Target, a DUF2799 domain-containing protein from Pseudoalteromonas: MRYPIILLTLFLSACSSTETFITAEQCGTQNWKKLGYSSAMKGESIRIFDQVKKICNSQQAALAQPIFVDGYSDGLIEYCTFDNGFKIGESGLTSDSICPLELRKEFLAGYRQAKLIRDQTLAEMEREKRMRESMPNSANTPRSGNGN

Starting nanobody, numbered sequentially like the target: QVQLQESGGGLVQAGGSLRLSCAASGSDLEEYSVGWYRQAPGKEREFVAGINVLDATLYADSVKGRFTISRDNAKNTVYLQMNSLKPEDTAVYYCAVRSFPLSRYYLGREDLYDYWGQGTQVTVSS

Every structure and binding effect described here was predicted by computation, not measured.

## Candidate 1: V53I/L54F

In the binder's CDR2, V53 packed against target I46, and its backbone hydrogen-bonded to R47. Binder L54 nestled among target I46, R47, F49 and Q65, with backbone hydrogen bonds to K53 and Q65. Enlarging both was predicted to impair binding severely. No reliable pose emerged, perhaps because this patch had little spare room.

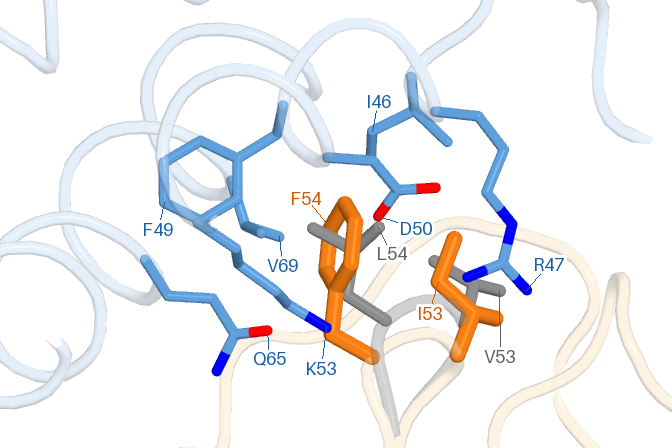
V53I/L54F near target I46, R47, F49 and Q65, with old side chains gray, new ones orange and target residues blue. Throughout, dashed lines are the polar contacts of just the one model drawn; a bond that most other predictions lack is treated as absent in the text.

## Candidate 2: V53F/R98K

Binder V53, resting on target I46, became aromatic, while CDR3's R98, salt-bridged to target E102, became lysine. The candidate came out far behind in the prediction and lacked a credible pose. Lysine preserves the charge, making the bulky ring a plausible but unproven culprit.

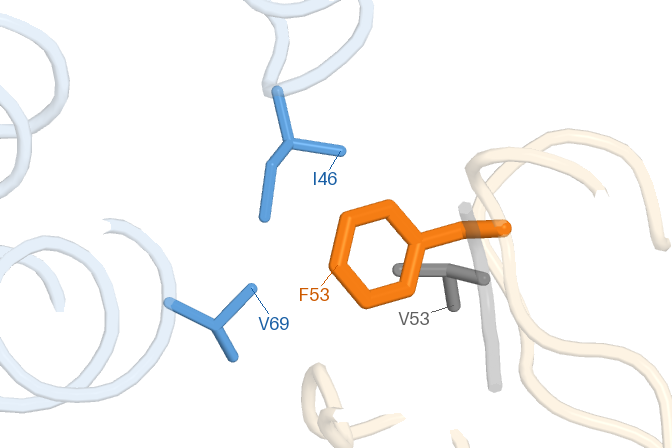
V53F beside target I46 and V69.

## Candidate 3: L54V/P101L

These swaps shortened binder L54 at the target's I46/F49 patch and replaced CDR3's P101, which packed against target I46 and L76 and hydrogen-bonded through its backbone to S73. The modelled interface deteriorated sharply, leaving the binder's position uncertain. Proline restricts backbone motion, so its removal may have unsettled the loop.

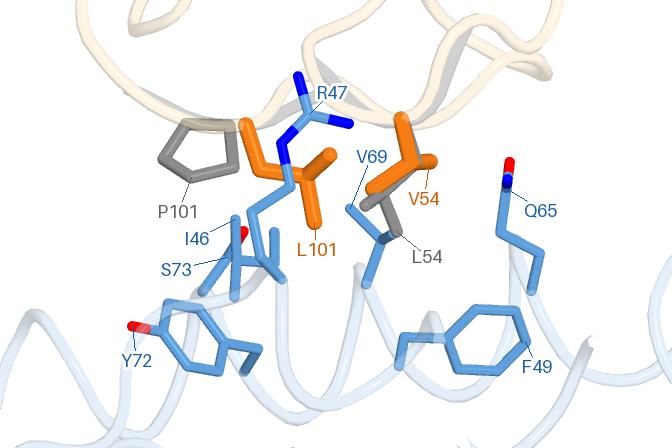
L54V/P101L overlaid on the incumbent's pose, near target I46, F49 and S73.

## Candidate 4: A56G/E110R

Binder A56 only grazed target Q65, and binder E110 had no lasting contact. The pair was predicted to be harmful. G56 still brushed Q65 and R110 found no partner, so the contacts did not explain the loss.

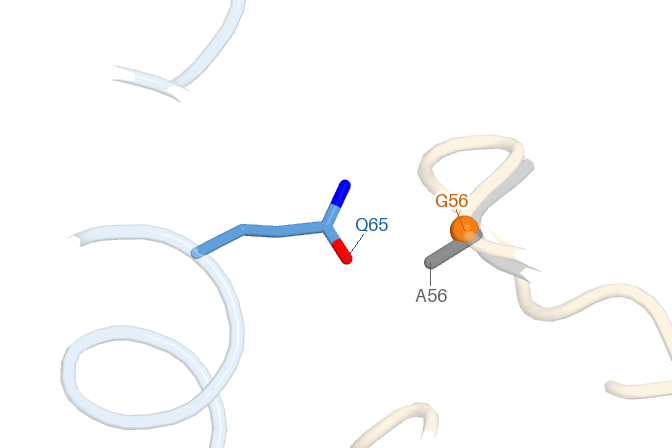
A56G beside target Q65.

## Candidate 5: A56G/T57I

The same glycine swap near target Q65 was paired with a change at binder T57, which had no regular target partner. This candidate was expected to be a weaker binder. Contacts at both positions stayed as they were, although binder E30 gained a backbone hydrogen bond to target R47. Two setbacks sharing A56G suggested a cost from glycine's flexibility, but it was never tested alone.

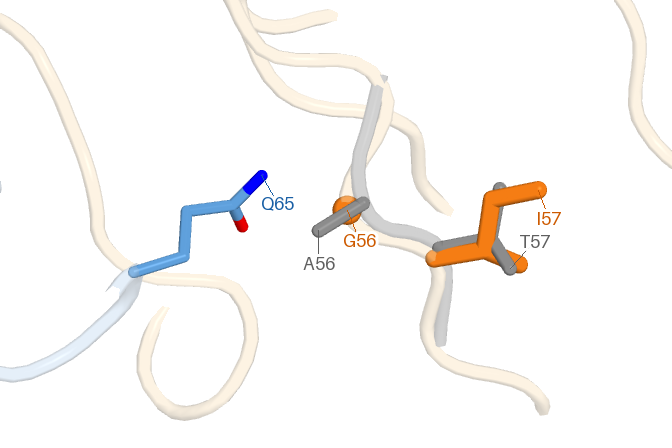
A56G/T57I with target Q65.

## Candidate 6: S103T/Y105S

In CDR3, binder S103 lay against target P66 and V69, and binder Y105 against P66. Branching the first and shrinking the second was predicted to impair binding greatly. No dependable pose remained. Threonine may have crowded the helix, or serine may have failed to replace the broad surface that tyrosine offered to proline.

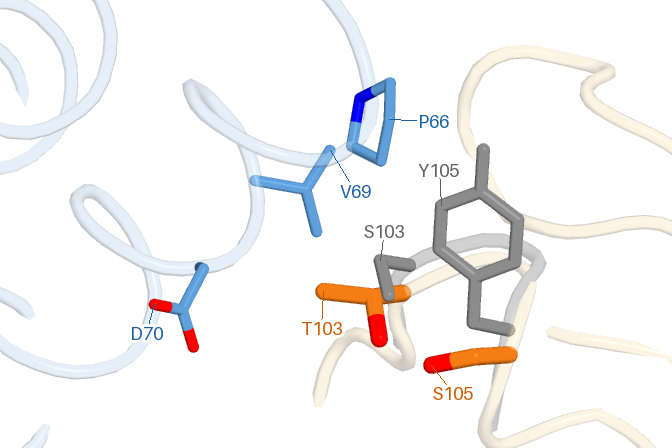
S103T/Y105S near target P66, V69 and D70.

## Candidate 7: N52D/Y115W

Binder N52 hydrogen-bonded to target Q65, and binder Y115 packed against target L101. The candidate came out ahead in the prediction and became the incumbent, carrying both swaps forward. Yet D52 only skimmed Q65, W115 had no persistent contact, and binder S99 lost its hydrogen bond to the target's L101 backbone. The contacts offered no explanation for the gain.

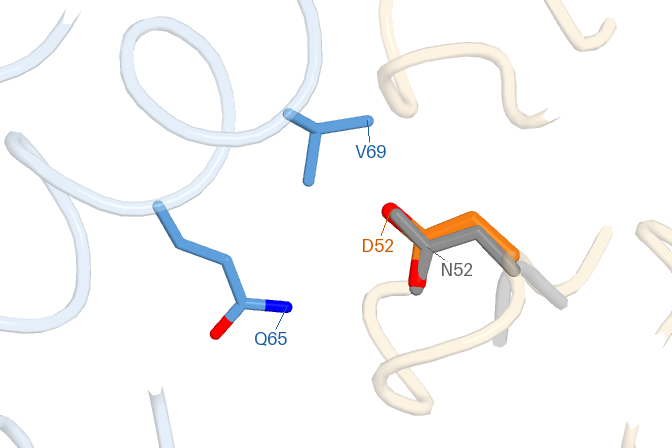
N52D near target Q65 and V69.

## Candidate 8: L54T/P101H

Binder L54 and P101, both touching target I46, received more polar side chains. Against the new incumbent, the modelled interface deteriorated drastically, with no trustworthy pose. Polar groups probably suited the greasy surface of target I46, F49 and L76 poorly, and proline's rigidity was gone too.

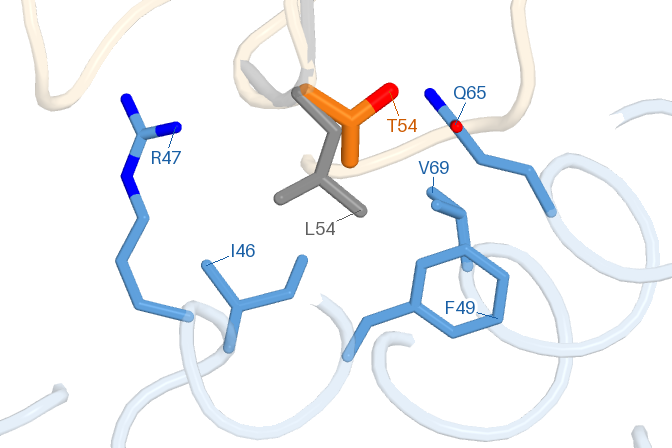
L54T overlaid on the incumbent's pose, near target I46, R47 and F49.

## Candidate 9: E31D/Y106H

Binder E31 in CDR1 formed a salt bridge with target R104, while binder Y106 lightly touched target D70. The swaps were predicted to be harmless but no real help, so the incumbent stayed. The shorter D31 lost the bridge, and H106 remained marginal. That bridge seemed dispensable, as ion pairs exposed to water often are.

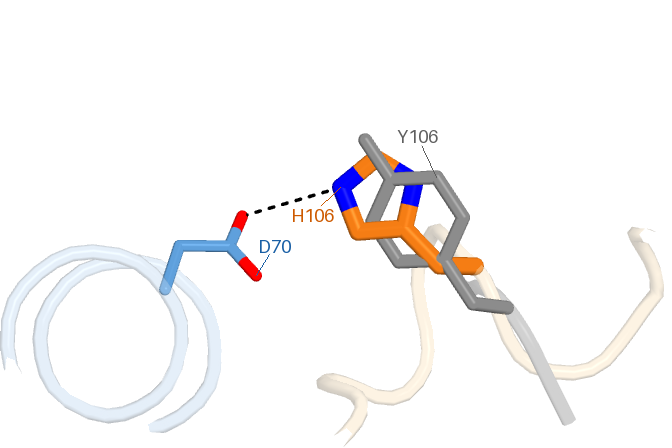
Y106H beside target D70.

## Candidate 10: D52S/Y106F

Binder D52 and Y106 made only glancing contacts, with target Q65 and D70 respectively. Nevertheless, this candidate was expected to be a much weaker binder, and it could not be placed reliably. Such faint contacts did not account for that; a change in loop shape was one possibility.

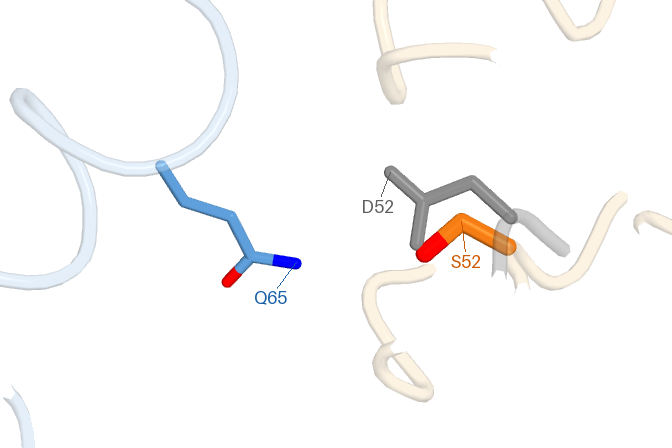
D52S beside target Q65.

## Candidate 11: F100V/P101W

Binder F100 spanned target S73, I77, P100, E102 and L103, while its neighbor P101 met target I46, L76 and S73. Shrinking one and enlarging the other was predicted to be very harmful. No convincing pose survived. Valine probably could not cover the ring's footprint, and tryptophan may have overfilled the proline's niche.

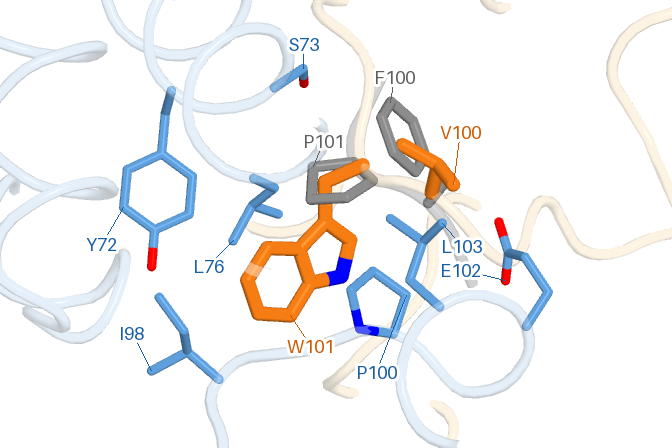
F100V/P101W among target Y72, S73, L76, P100 and L103.

## Candidate 12: V53F/L54S

Binder V53, against target I46, grew into phenylalanine, and binder L54, reaching target F49, shrank to serine. The prediction put this candidate far behind, without a settled pose. Extra bulk at 53 apparently could not replace leucine's packing and may itself have interfered.

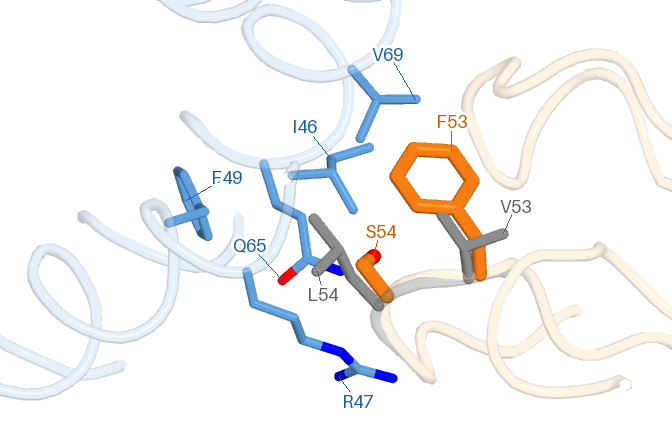
V53F/L54S overlaid on the incumbent's pose, near target I46, R47 and F49.

## Candidate 13: V34T/D114T

Binder V34 had no consistent target contact, whereas binder D114 sat close to target E102, one negative charge facing another. The swaps were predicted to improve binding, and both entered the incumbent.

T114 hydrogen-bonded to E102, while T34 remained uninvolved. Binder S99 packed against target P100 and regained its bond to the L101 backbone, though binder R71 drew near the similarly charged target R47. Replacing repulsion with a hydrogen bond was the likeliest benefit, but the two swaps were not separated.

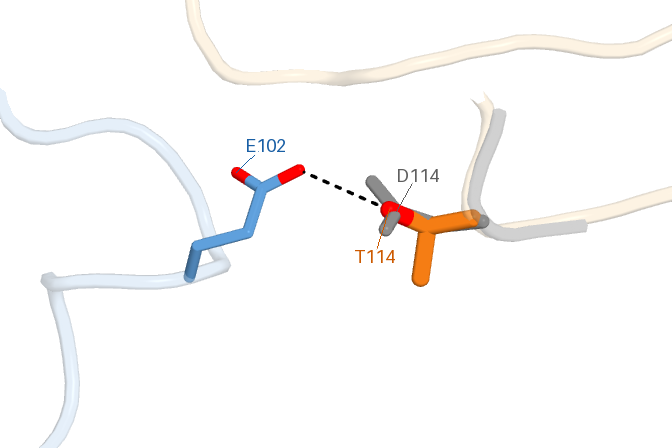
D114T beside target E102.

## Candidate 14: V53N/L54T

Both hydrophobic CDR2 residues, binder V53 on target I46 and L54 on I46, R47, F49 and Q65, became polar. A large loss of binding was predicted, and no clear pose was found. Amide and hydroxyl groups pay to shed water, and this largely nonpolar patch probably offered little in return.

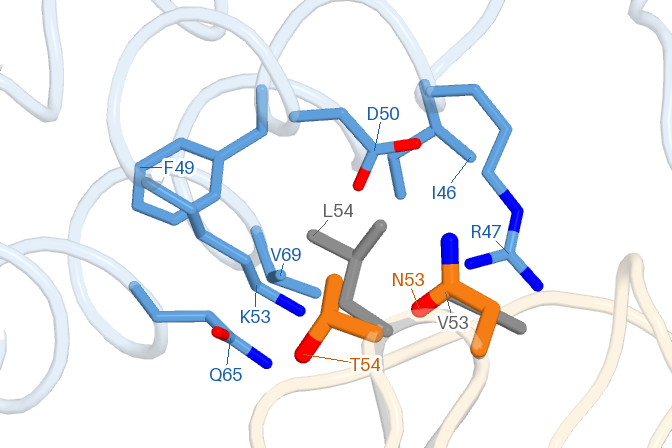
V53N/L54T overlaid on the incumbent's pose, near target I46, R47, F49 and Q65.

## Candidate 15: S103L/R104N

Binder S103 packed against target P66 and V69 and by now hydrogen-bonded to D70; binder R104 had no stable partner. The modelled interface deteriorated. The new leucine lost the serine's contacts, although N104 reached target V69. Hydrogen bonds from binder P101 to target S73 and binder T114 to target E102 also vanished, suggesting that CDR3 had shifted, perhaps to accommodate the leucine.

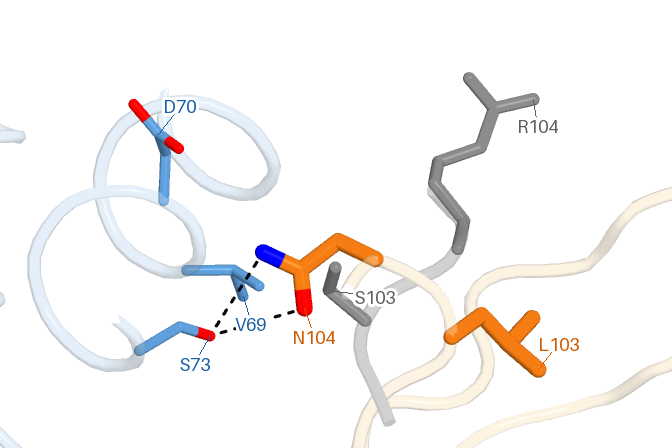
S103L/R104N near target V69, D70 and S73, with the old binder overlaid on the new pose.

## Candidate 16: L54V/Y105I

Binder L54 occupied the target's I46/F49 patch, and binder Y105 covered target P66. With both shortened, the candidate came out behind in the prediction.

V54 kept its backbone bonds and most packing but lost target R47, and I105 hardly reached P66. Binder L29 replaced Y32 against target L101, while binder E31 and A56 gained packing on target R47 and Q65 respectively, apparently without offsetting the losses. Because valine at 54 could support a pose here, P101L looked the likelier cause of candidate 3's collapse.

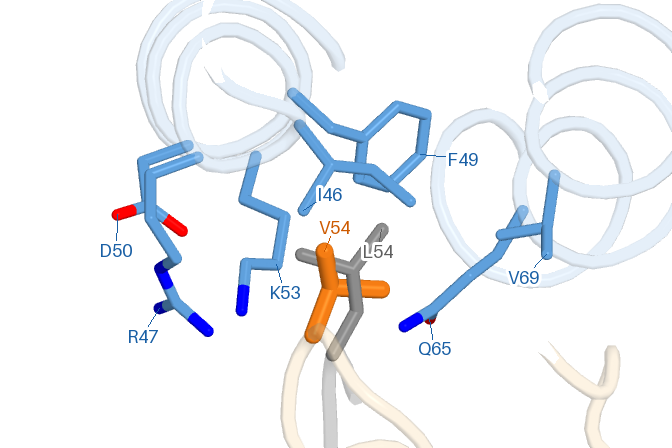
L54V near target I46, R47, F49 and Q65.

## Candidate 17: E30D/E110P

Binder E30 formed a salt bridge with target R47, while binder E110 had no regular contact. The pair was predicted to be helpful, and both swaps joined the incumbent.

Neither new residue touched the target consistently, but CDR1's contacts rearranged. Binder D28 gained a backbone hydrogen bond to target R104, binder L29 replaced Y32 against target L101, and binder E31 packed against target R47. Binder V53 left target I46, and binder R71 no longer crowded R47's positive charge. This relief, or a CDR3 stiffened by proline, may have outweighed the lost bridge.

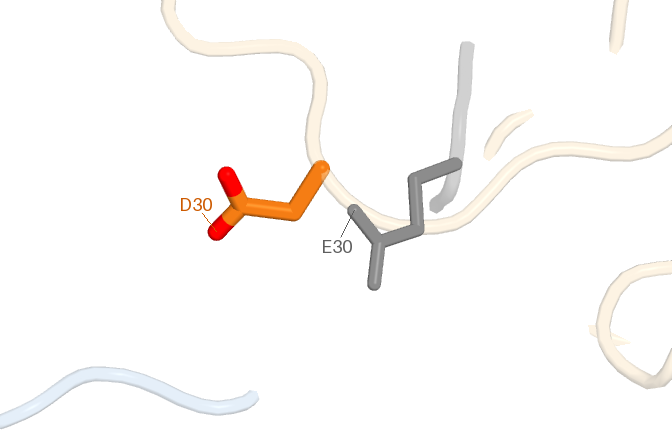
E30D with the old binder overlaid on the new pose and no target residue close enough to draw.

## Candidate 18: R98Y/P101N

Binder R98 now scarcely met target E102, whereas binder P101 packed against target I46, L76 and P100 and kept its backbone bond to S73. The swaps were predicted to impair binding heavily, leaving no reliable pose. Every candidate replacing P101 had ended this way, implicating the proline, although each also carried another swap.

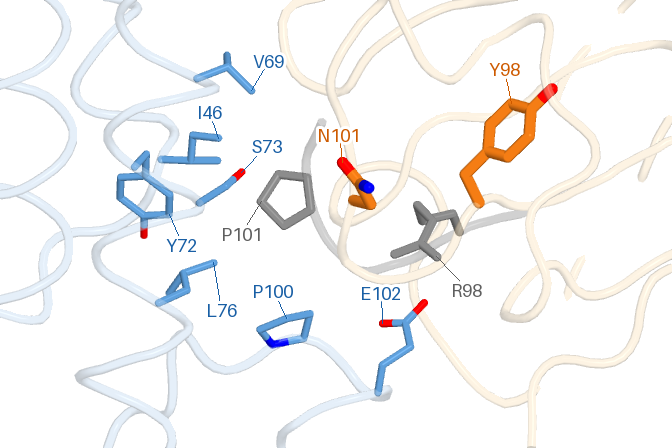
R98Y/P101N overlaid on the incumbent's pose, near target I46, S73, L76 and E102.

## The resulting design

Candidate 17 was the best overall, combining E30D/V34T/N52D/E110P/D114T/Y115W. It had a confidently modelled interface and was expected to be a far stronger binder than the starting nanobody.

Final sequence: QVQLQESGGGLVQAGGSLRLSCAASGSDLDEYSTGWYRQAPGKEREFVAGIDVLDATLYADSVKGRFTISRDNAKNTVYLQMNSLKPEDTAVYYCAVRSFPLSRYYLGRPDLYTWWGQGTQVTVSS

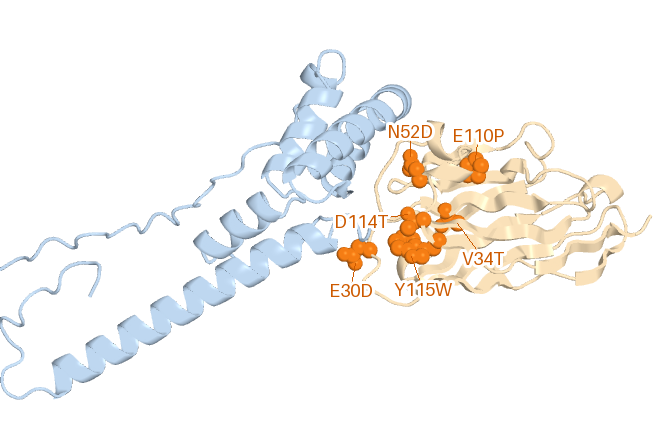
The final complex, with the target pale blue, the binder pale orange and side chains differing from the start as orange spheres.

The predictions favored preserving a hydrophobic core: binder L54 against target I46, F49 and V69, binder F100 against target I77, P100 and L103, and the compact, rigid binder P101 against target I46 and L76. Valine remained the preferred choice at binder position 53, whose backbone bonded to target R47.

Around that core, they favored a small hydrogen-bonding serine at binder 103 facing target D70, a broad aromatic at 105 over target P66, and a neutral hydrogen-bond donor at 114 beside target E102. In the final model, binder L29, S99 and W115 also packed against target L101.

Since all swaps came in pairs, these preferences were inferences. The predictions argued against resizing the core residues or making them polar, removing P101, placing glycine at binder 56, or facing target E102 with an acid. Peripheral salt bridges appeared more expendable than a close hydrophobic fit.